Side-chain swaps in a minibinder against ribosomal protein uS8

Target, small ribosomal subunit protein uS8 from unclassified Candidatus Saccharibacteria: MFDPIADMLTRIRNAAAVGKTWVDVPYSKPKAAIADVLTRHGYLRSYQVTDDDKPVVRLQLSEEDQPNPITQVHRVSKPGRRVYTPAEDIPTVLRGRGMVILSTSSGIMSGAQARQQGVGGEIMCKVW

Starting binder, 83 residues: SLEARARELRREQRRLDAIAAREKRPLERAIAKWSEVFDLQGSPAYNKRRDETFRLQLKFGKTSNKALKVDEELERVERRLRQ

Here is the predicted structure of the unmutated complex.
Amino acid sequence: MFDPIADMLTRIRNAAAVGKTWVDVPYSKPKAAIADVLTRHGYLRSYQVTDDDKPVVRLQLSEEDQPNPITQVHRVSKPGRRVYTPAEDIPTVLRGRGMVILSTSSGIMSGAQARQQGVGGEIMCKVW
Amino acid sequence: SLEARARELRREQRRLDAIAAREKRPLERAIAKWSEVFDLQGSPAYNKRRDETFRLQLKFGKTSNKALKVDEELERVERRLRQ
Repeated sequence: MFDPIADMLTRIRNAAAVGKTWVDVPYSKPKAAIADVLTRHGYLRSYQVTDDDKPVVRLQLSEEDQPNPITQVHRVSKPGRRVYTPAEDIPTVLRGRGMVILSTSSGIMSGAQARQQGVGGEIMCKVW
Repeated sequence: SLEARARELRREQRRLDAIAAREKRPLERAIAKWSEVFDLQGSPAYNKRRDETFRLQLKFGKTSNKALKVDEELERVERRLRQ
């Protein structure tokens, strides 16, 4: 079963593990939204969507010779086994040192933001 | 002894958790400050706050990784104590 979100997360994890400063993934709205959350929380340096006929999400992991802050990204919800949570049950990662990313009716956001807004959703991934 | 090792690891865990908590607060403030200028992408203010947020996440992440290693070793020691 194909999981484009898991593919993106695997590419990020592998690139971070070998010290690459950037990685591209094929564009989709959920991928760009996940990249935006990761960037806004300092896990990526930046991202952009290219504007050609086959756009990619270009992810900047770090500058040259600088480590990347991502240690792990784990896919939680998968095609064929979706995982949902109400706002009050949103999990913490490493006693608050990491982050969950949720897909909610109000968009893709961090678990802390979802909790603050009182919305639950599908647990997309955990990062730390 | 395994009991002495466990006590040592618990002390180190508490120490690293305290450092991580102190580093988390300025990171959270930097995230919030950067969010105030997200509509100004490309501006000096946007870029400066982005760079600060990334720097603080790197610093926090180093401490968090040390804490993670201690957590994992403590779990191994505690498992052996239950055998």

The site on the target comprises a helix and adjoining strand from Asp36 to Arg45, a stretch from Leu61 to Thr71, and a basic loop from Leu94 to Arg97. The binder meets it with two helices. Binder residues Phe54, Gln57 and Leu58 gather around target Pro69, while binder Asp17 and Asp71 form salt bridges with target Arg95 and Arg97. All structures and binding effects described here are computed rather than measured.

The first variant has tyrosine in place of Phe60, on the binder's second helix, and looks like a large step backward in the prediction. Phenylalanine rests against target Arg97. Tyrosine keeps that contact and adds hydrogen bonds to the backbone of target Gly96 and Arg97, while binder Leu68 leaves target Leu94. The new bonds may come at the cost of fit nearby, although the contacts do not readily explain so large a loss.

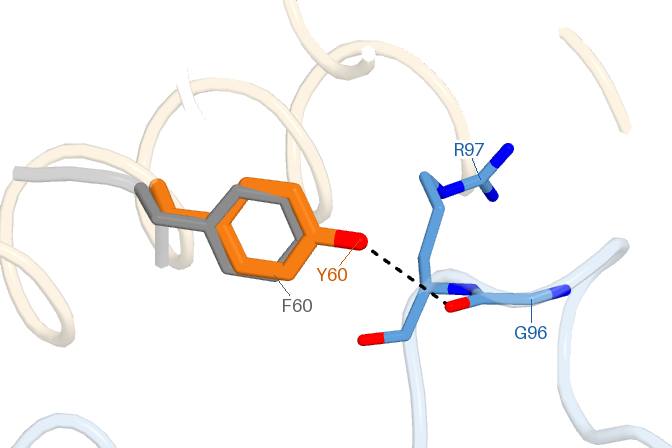
Tyrosine in place of binder Phe60 near target Gly96 and Arg97, with the old side chain gray, the new one orange and target residues blue. Dashes in these pictures mark polar contacts in a single prediction; the text goes by what most predictions agree on, which may be fewer bonds.

With lysine in place of Arg50 and serine in place of Phe54, both on the second helix, the binder is expected to bind far less tightly. In the starting design, Arg50 sits near the like-charged target Arg45, and Phe54 lies against target Leu44, Arg45, Leu61, Ser62 and Pro69. The variant cannot be placed reliably on the target. A small polar serine plausibly suits this partly nonpolar patch poorly, but the lysine may also contribute.

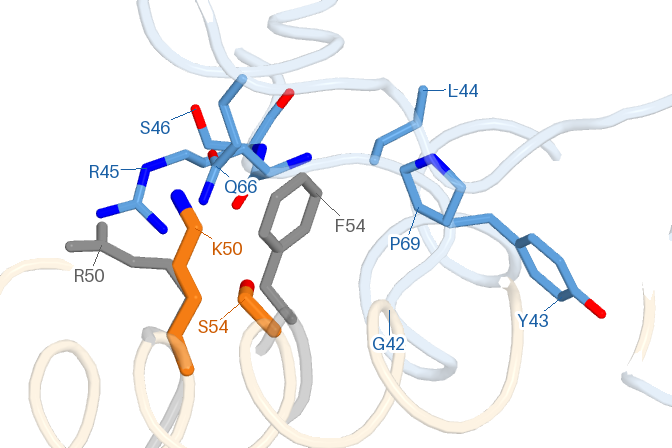
Serine and lysine in place of binder Phe54 and Arg50, overlaid on the earlier pose near target Leu44, Arg45 and Pro69.

When tryptophan in place of Arg50 and tyrosine in place of Phe54 are modeled, the complex is strongly destabilized. Tryptophan removes the like-charge pairing and leans on target Arg45. Tyrosine hydrogen-bonds to the backbone of target Pro67 and touches Gln66 and Pro69, but gives up Leu44, Arg45, Leu61 and Ser62. Binder Asp51 also loses its salt bridge to target Arg45 and approaches the acidic Glu63. The larger rings appear to trade useful packing and charge pairing for a poorer arrangement.

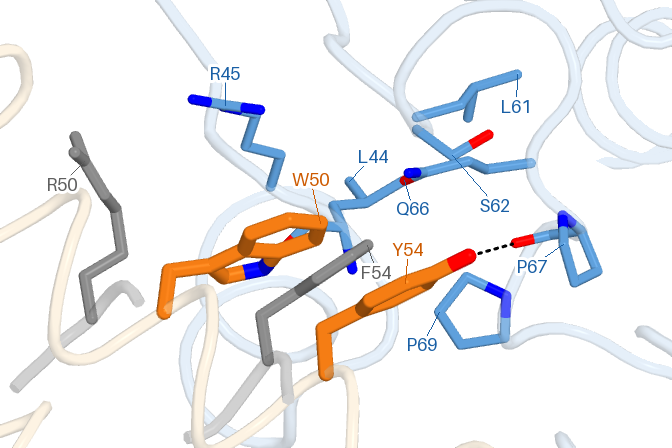
Tyrosine and tryptophan in place of binder Phe54 and Arg50, with target Leu44, Arg45, Gln66, Pro67 and Pro69.

Tyrosines in place of Lys24, on the first helix, and Asp71, on the second, make for a large predicted setback. Lys24 originally hydrogen-bonds to the backbone of target Gly96, and Asp71 pairs with target Arg95 and Arg97. No dependable binding geometry emerges for the variant, possibly because two attachments to the basic loop go at once.

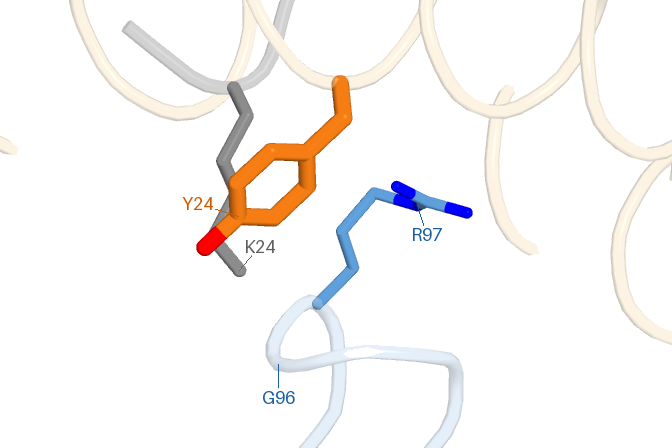
Tyrosine in place of binder Lys24, beside target Gly96 and Arg97.

With arginine in place of Gln57 and aspartate in place of Leu68, both on the second helix, the binder is expected to bind more tightly. Arginine preserves the glutamine's hydrogen bond to the backbone of target His41 and its contacts with Gly42, Tyr43 and Pro69, and adds a hydrogen bond to Tyr43. Aspartate still touches target Leu94 and brings a negative charge toward the basic loop, where binder Ala67 now meets target Arg97. Either swap could supply the gain, and both are carried forward as the best design so far.

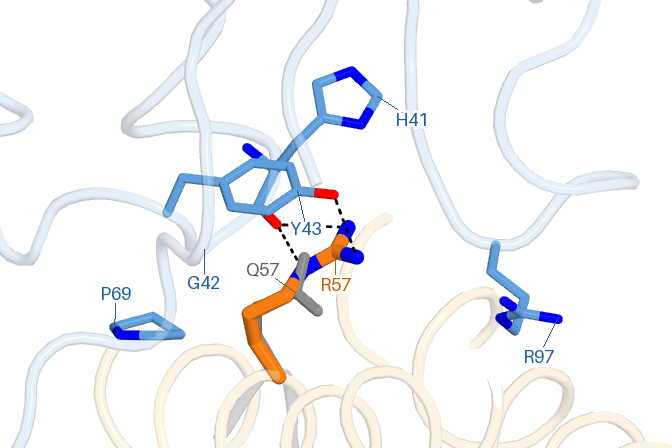
Arginine in place of binder Gln57, with target His41, Gly42, Tyr43 and Pro69.

When tyrosine in place of Phe60 is modeled on this new background, the complex is stabilized, and the swap is kept. Both rings lie against target Arg97, and this time the tyrosine makes no hydrogen bonds to the target backbone. The contacts leave the gain unexplained, but the reversal from the first variant suggests that the value of this swap depends on the residues at binder positions 57 and 68.

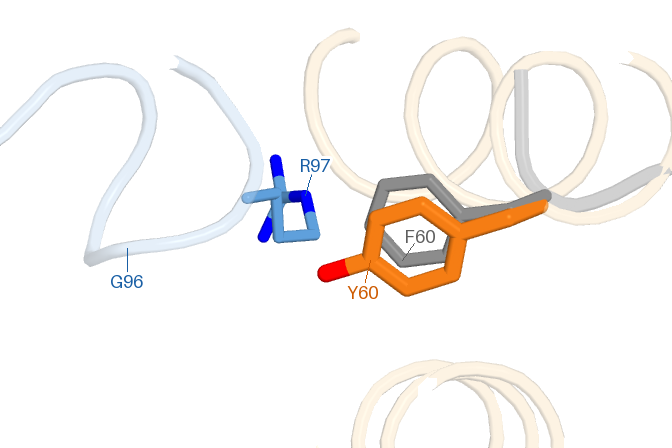
Tyrosine in place of binder Phe60, beside target Gly96 and Arg97.

The variant with arginine in place of Gln13 and proline in place of Ala20, both on the first helix, looks like a step backward in the model. Position 13 only grazes target Arg95 with either side chain, while proline makes fuller contact with target Arg97 than alanine does. Proline tends to disrupt helices, and arginine adds positive charge near a basic loop, so either may outweigh the extra contact.

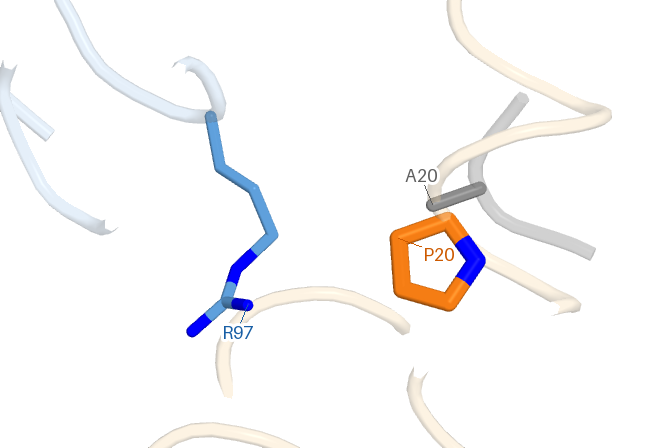
Proline in place of binder Ala20, beside target Arg97.

With arginine in place of Leu58 and aspartate in place of Asn65, on the second helix, binding is expected to be much weaker. Leucine lies against target Pro67, Asn68 and Pro69, whereas arginine leaves Asn68 and hydrogen-bonds to Gln66. Aspartate loses the asparagine's hydrogen bond to target Thr71 and hardly reaches that residue. Binder Tyr60 also bonds to the backbone of target Gly96 as binder Asp68 leaves target Leu94. This shift resembles that in the first variant and may signal a poorer fit along the loop.

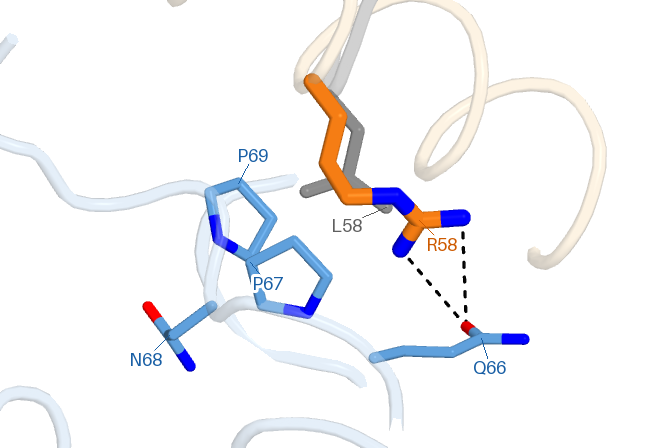
Arginine in place of binder Leu58, with target Gln66, Pro67, Asn68 and Pro69.

Modeling histidine in place of Asp71 destabilizes the complex. Salt bridges to target Arg95 and Arg97 give way to simple contact with Arg95. Because this swap is made alone, it points to a role for the negative charge, which a mostly neutral histidine cannot supply.

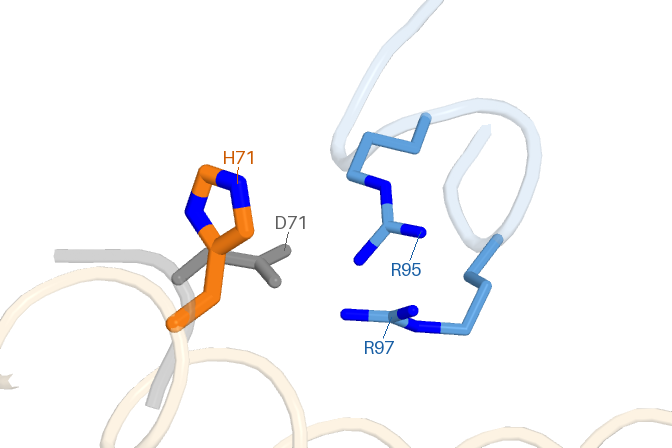
Histidine in place of binder Asp71, beside target Arg95 and Arg97.

Tyrosine in place of Asp17, on the first helix, together with aspartate in place of Ala67, on the second, is predicted to be a large step backward. Tyrosine exchanges a salt bridge with target Arg95 for a hydrogen bond and packing, while aspartate adds a salt bridge to the alanine's contact with target Arg97. Binder Asn65 loses its hydrogen bond to target Thr71, and binder Asp68 parts from target Leu94. The new charge pair apparently cannot make up for these losses.

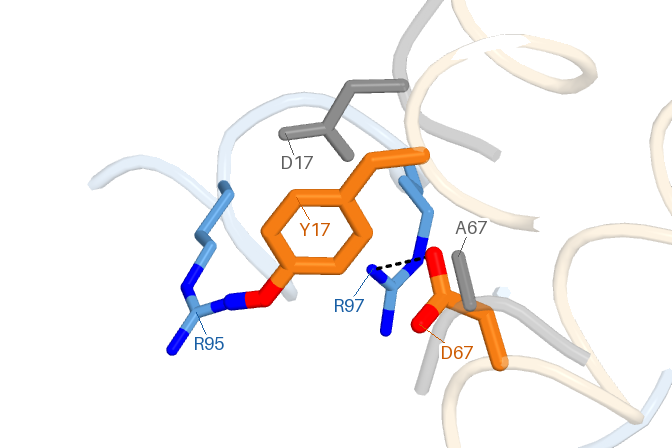
Tyrosine and aspartate in place of binder Asp17 and Ala67, with target Arg95 and Arg97.

With tryptophan in place of Asp71, the binder is expected to bind less tightly. Like histidine, tryptophan rests on target Arg95 and forfeits both salt bridges. Aromatic rings can stack well against arginine, but the two single swaps suggest that this pair of arginines is better served by a carboxylate.

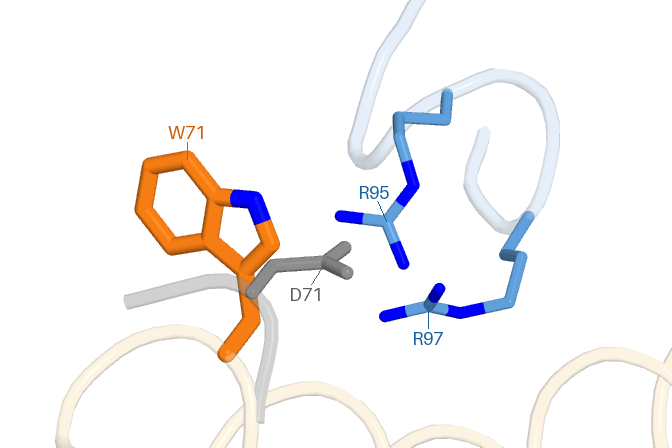
Tryptophan in place of binder Asp71, beside target Arg95 and Arg97.

When leucine in place of Trp34, on the first helix, and arginine in place of Glu72, on the second, are modeled, the complex is stabilized. Tryptophan covers target Thr39 and Arg40. Leucine touches only Arg40, and binder Phe38 now reaches Thr39. Position 72 has no persistent contact with the target in either form. The smaller leucine may let its neighbor settle more closely, although an indirect effect of the arginine cannot be excluded. Both swaps join the best design so far.

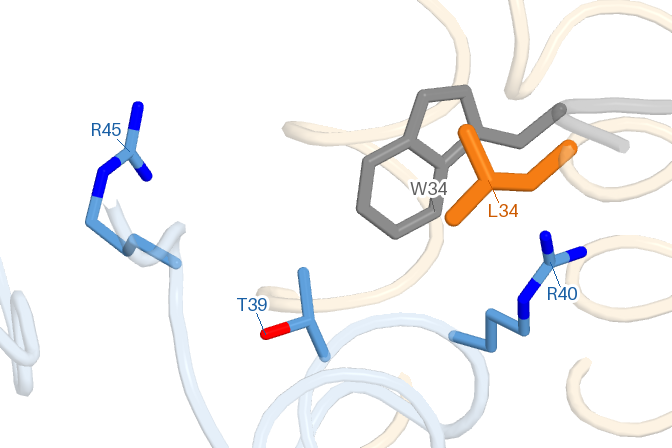
Leucine in place of binder Trp34, with target Thr39, Arg40 and Arg45.

The variant with asparagine in place of Asp17 and isoleucine in place of Arg57 looks far poorer in the prediction, and its position on the target is uncertain. Asparagine lacks the charge that pairs with target Arg95 and Arg97, and the isoleucine side chain cannot hydrogen-bond to target His41 or Tyr43. Removing polar anchors from two parts of the site is a likely cause, with the share of each unknown.

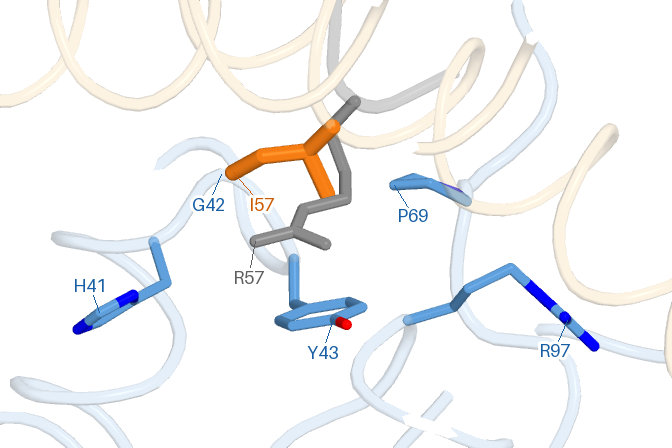
Isoleucine in place of binder Arg57, overlaid on the earlier pose near target His41, Gly42, Tyr43 and Pro69.

With tyrosine in place of Phe38, in the binder's loop, and valine in place of Tyr60, weaker binding is expected. The new tyrosine keeps the contacts with target Thr39 and Arg40 and adds a hydrogen bond to Asp36. Valine, however, scarcely reaches target Arg97, and binder Ser64 and Asn65 lose their hydrogen bonds to target Arg97 and Thr71, respectively. Losses along the second helix seem to outweigh the added bond.

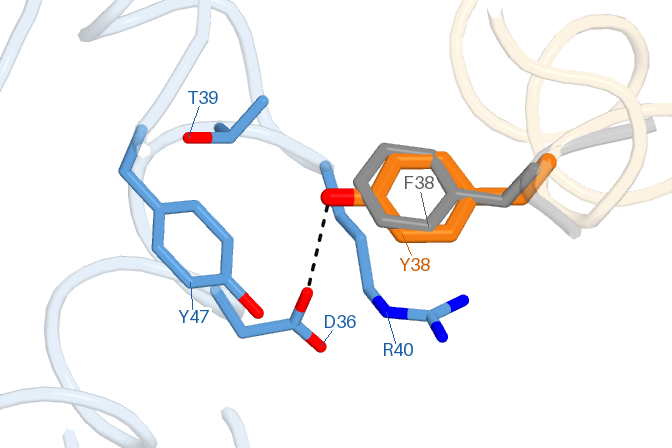
Tyrosine in place of binder Phe38, with target Asp36, Thr39 and Arg40.

When alanine in place of Phe38 and valine in place of Phe54 are modeled, the stability of the complex is essentially unaffected, and the swaps are not kept. Alanine only brushes target Arg40, and valine touches target Gly42 and Arg45 instead of the broad patch under the ring. Binder Arg50 gains a hydrogen bond to the backbone of target Arg45, which may offset some lost packing. Neither ring appears indispensable in this background.

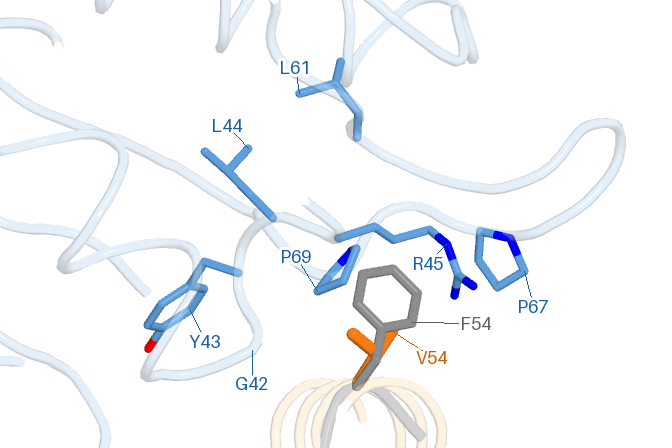
Valine in place of binder Phe54, with target Gly42, Leu44, Arg45, Leu61 and Pro69.

Alanine in place of Leu58 looks neutral in the prediction, and the leucine is retained. Contacts with target Gln66, Pro67 and Pro69 shrink to a glancing touch on Pro69, which suggests that this packing contributes little overall.

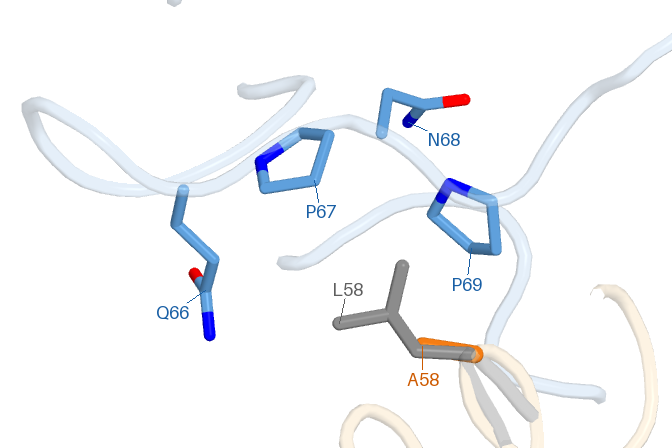
Alanine in place of binder Leu58, with target Gln66, Pro67, Asn68 and Pro69.

With alanine in place of Asp51 and lysine in place of Arg57, both on the second helix, the binder is expected to bind less tightly. Alanine removes a like charge near target Glu63 but also the salt bridge to target Arg45. Lysine still hydrogen-bonds to target Tyr43, yet loses the bond to the His41 backbone and the contact with Pro69. New hydrogen bonds from binder Gln41 and Arg50, to target Asp36 and the Arg45 backbone, apparently do not compensate. Either swap may be responsible.

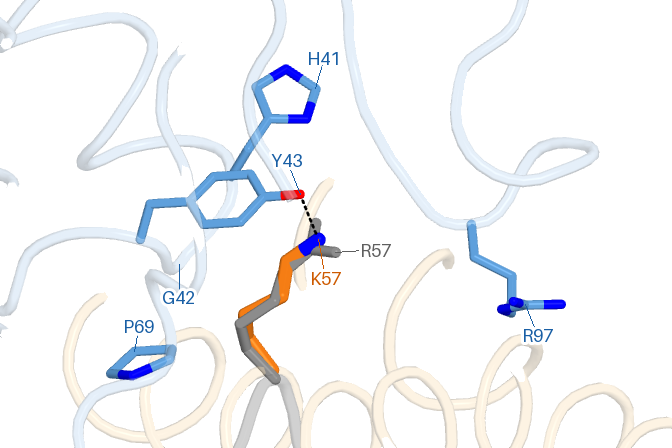
Lysine in place of binder Arg57, with target His41, Gly42, Tyr43 and Pro69.

The best design overall carries leucine in place of Trp34, arginine in place of Gln57, tyrosine in place of Phe60, aspartate in place of Leu68 and arginine in place of Glu72. It is predicted to bind far better than the starting design, with a confidently modeled interface.

Final binder: SLEARARELRREQRRLDAIAAREKRPLERAIAKLSEVFDLQGSPAYNKRRDETFRLRLKYGKTSNKADKVDRELERVERRLRQ

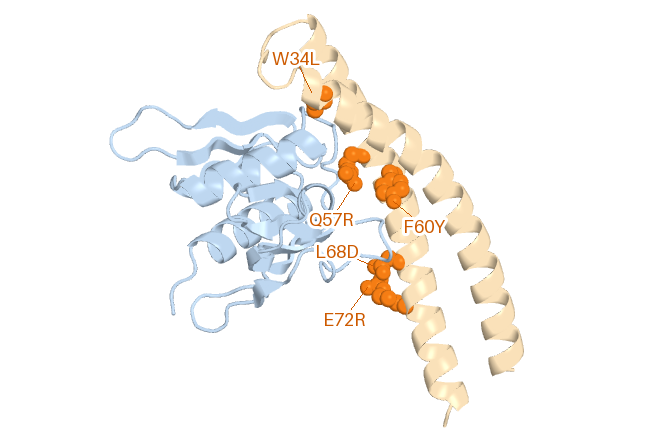
The whole final complex, with the target pale blue, the binder pale orange and side chains that differ from the start as orange spheres.

The predictions favor a binder that meets target Arg95 and Arg97 with negative charge. The evidence is clearest for binder Asp71, while support for Asp17 comes from paired swaps. Around the same target loop, the favored binder has Lys24 bonding to the backbone, Ser64 bonding to target Arg97, and a ring at position 60, where tyrosine helps once Arg57 and Asp68 are present. Across the rest of the site, it uses Arg57 to bond to target His41 and Tyr43, Asp51 to pair with target Arg45, and Asn65 to bond to target Thr71.

Nonpolar side chains appear to suit binder positions 34, 38, 54 and 58, with room for smaller residues. The predictions argue against rings in place of the aspartates facing the basic loop. Less certainly, since these swaps come in pairs, they also disfavor hydroxyl-bearing residues at position 54, isoleucine or lysine at 57, and proline at 20. An added hydrogen bond or salt bridge is generally not favored when established contacts are lost along with it.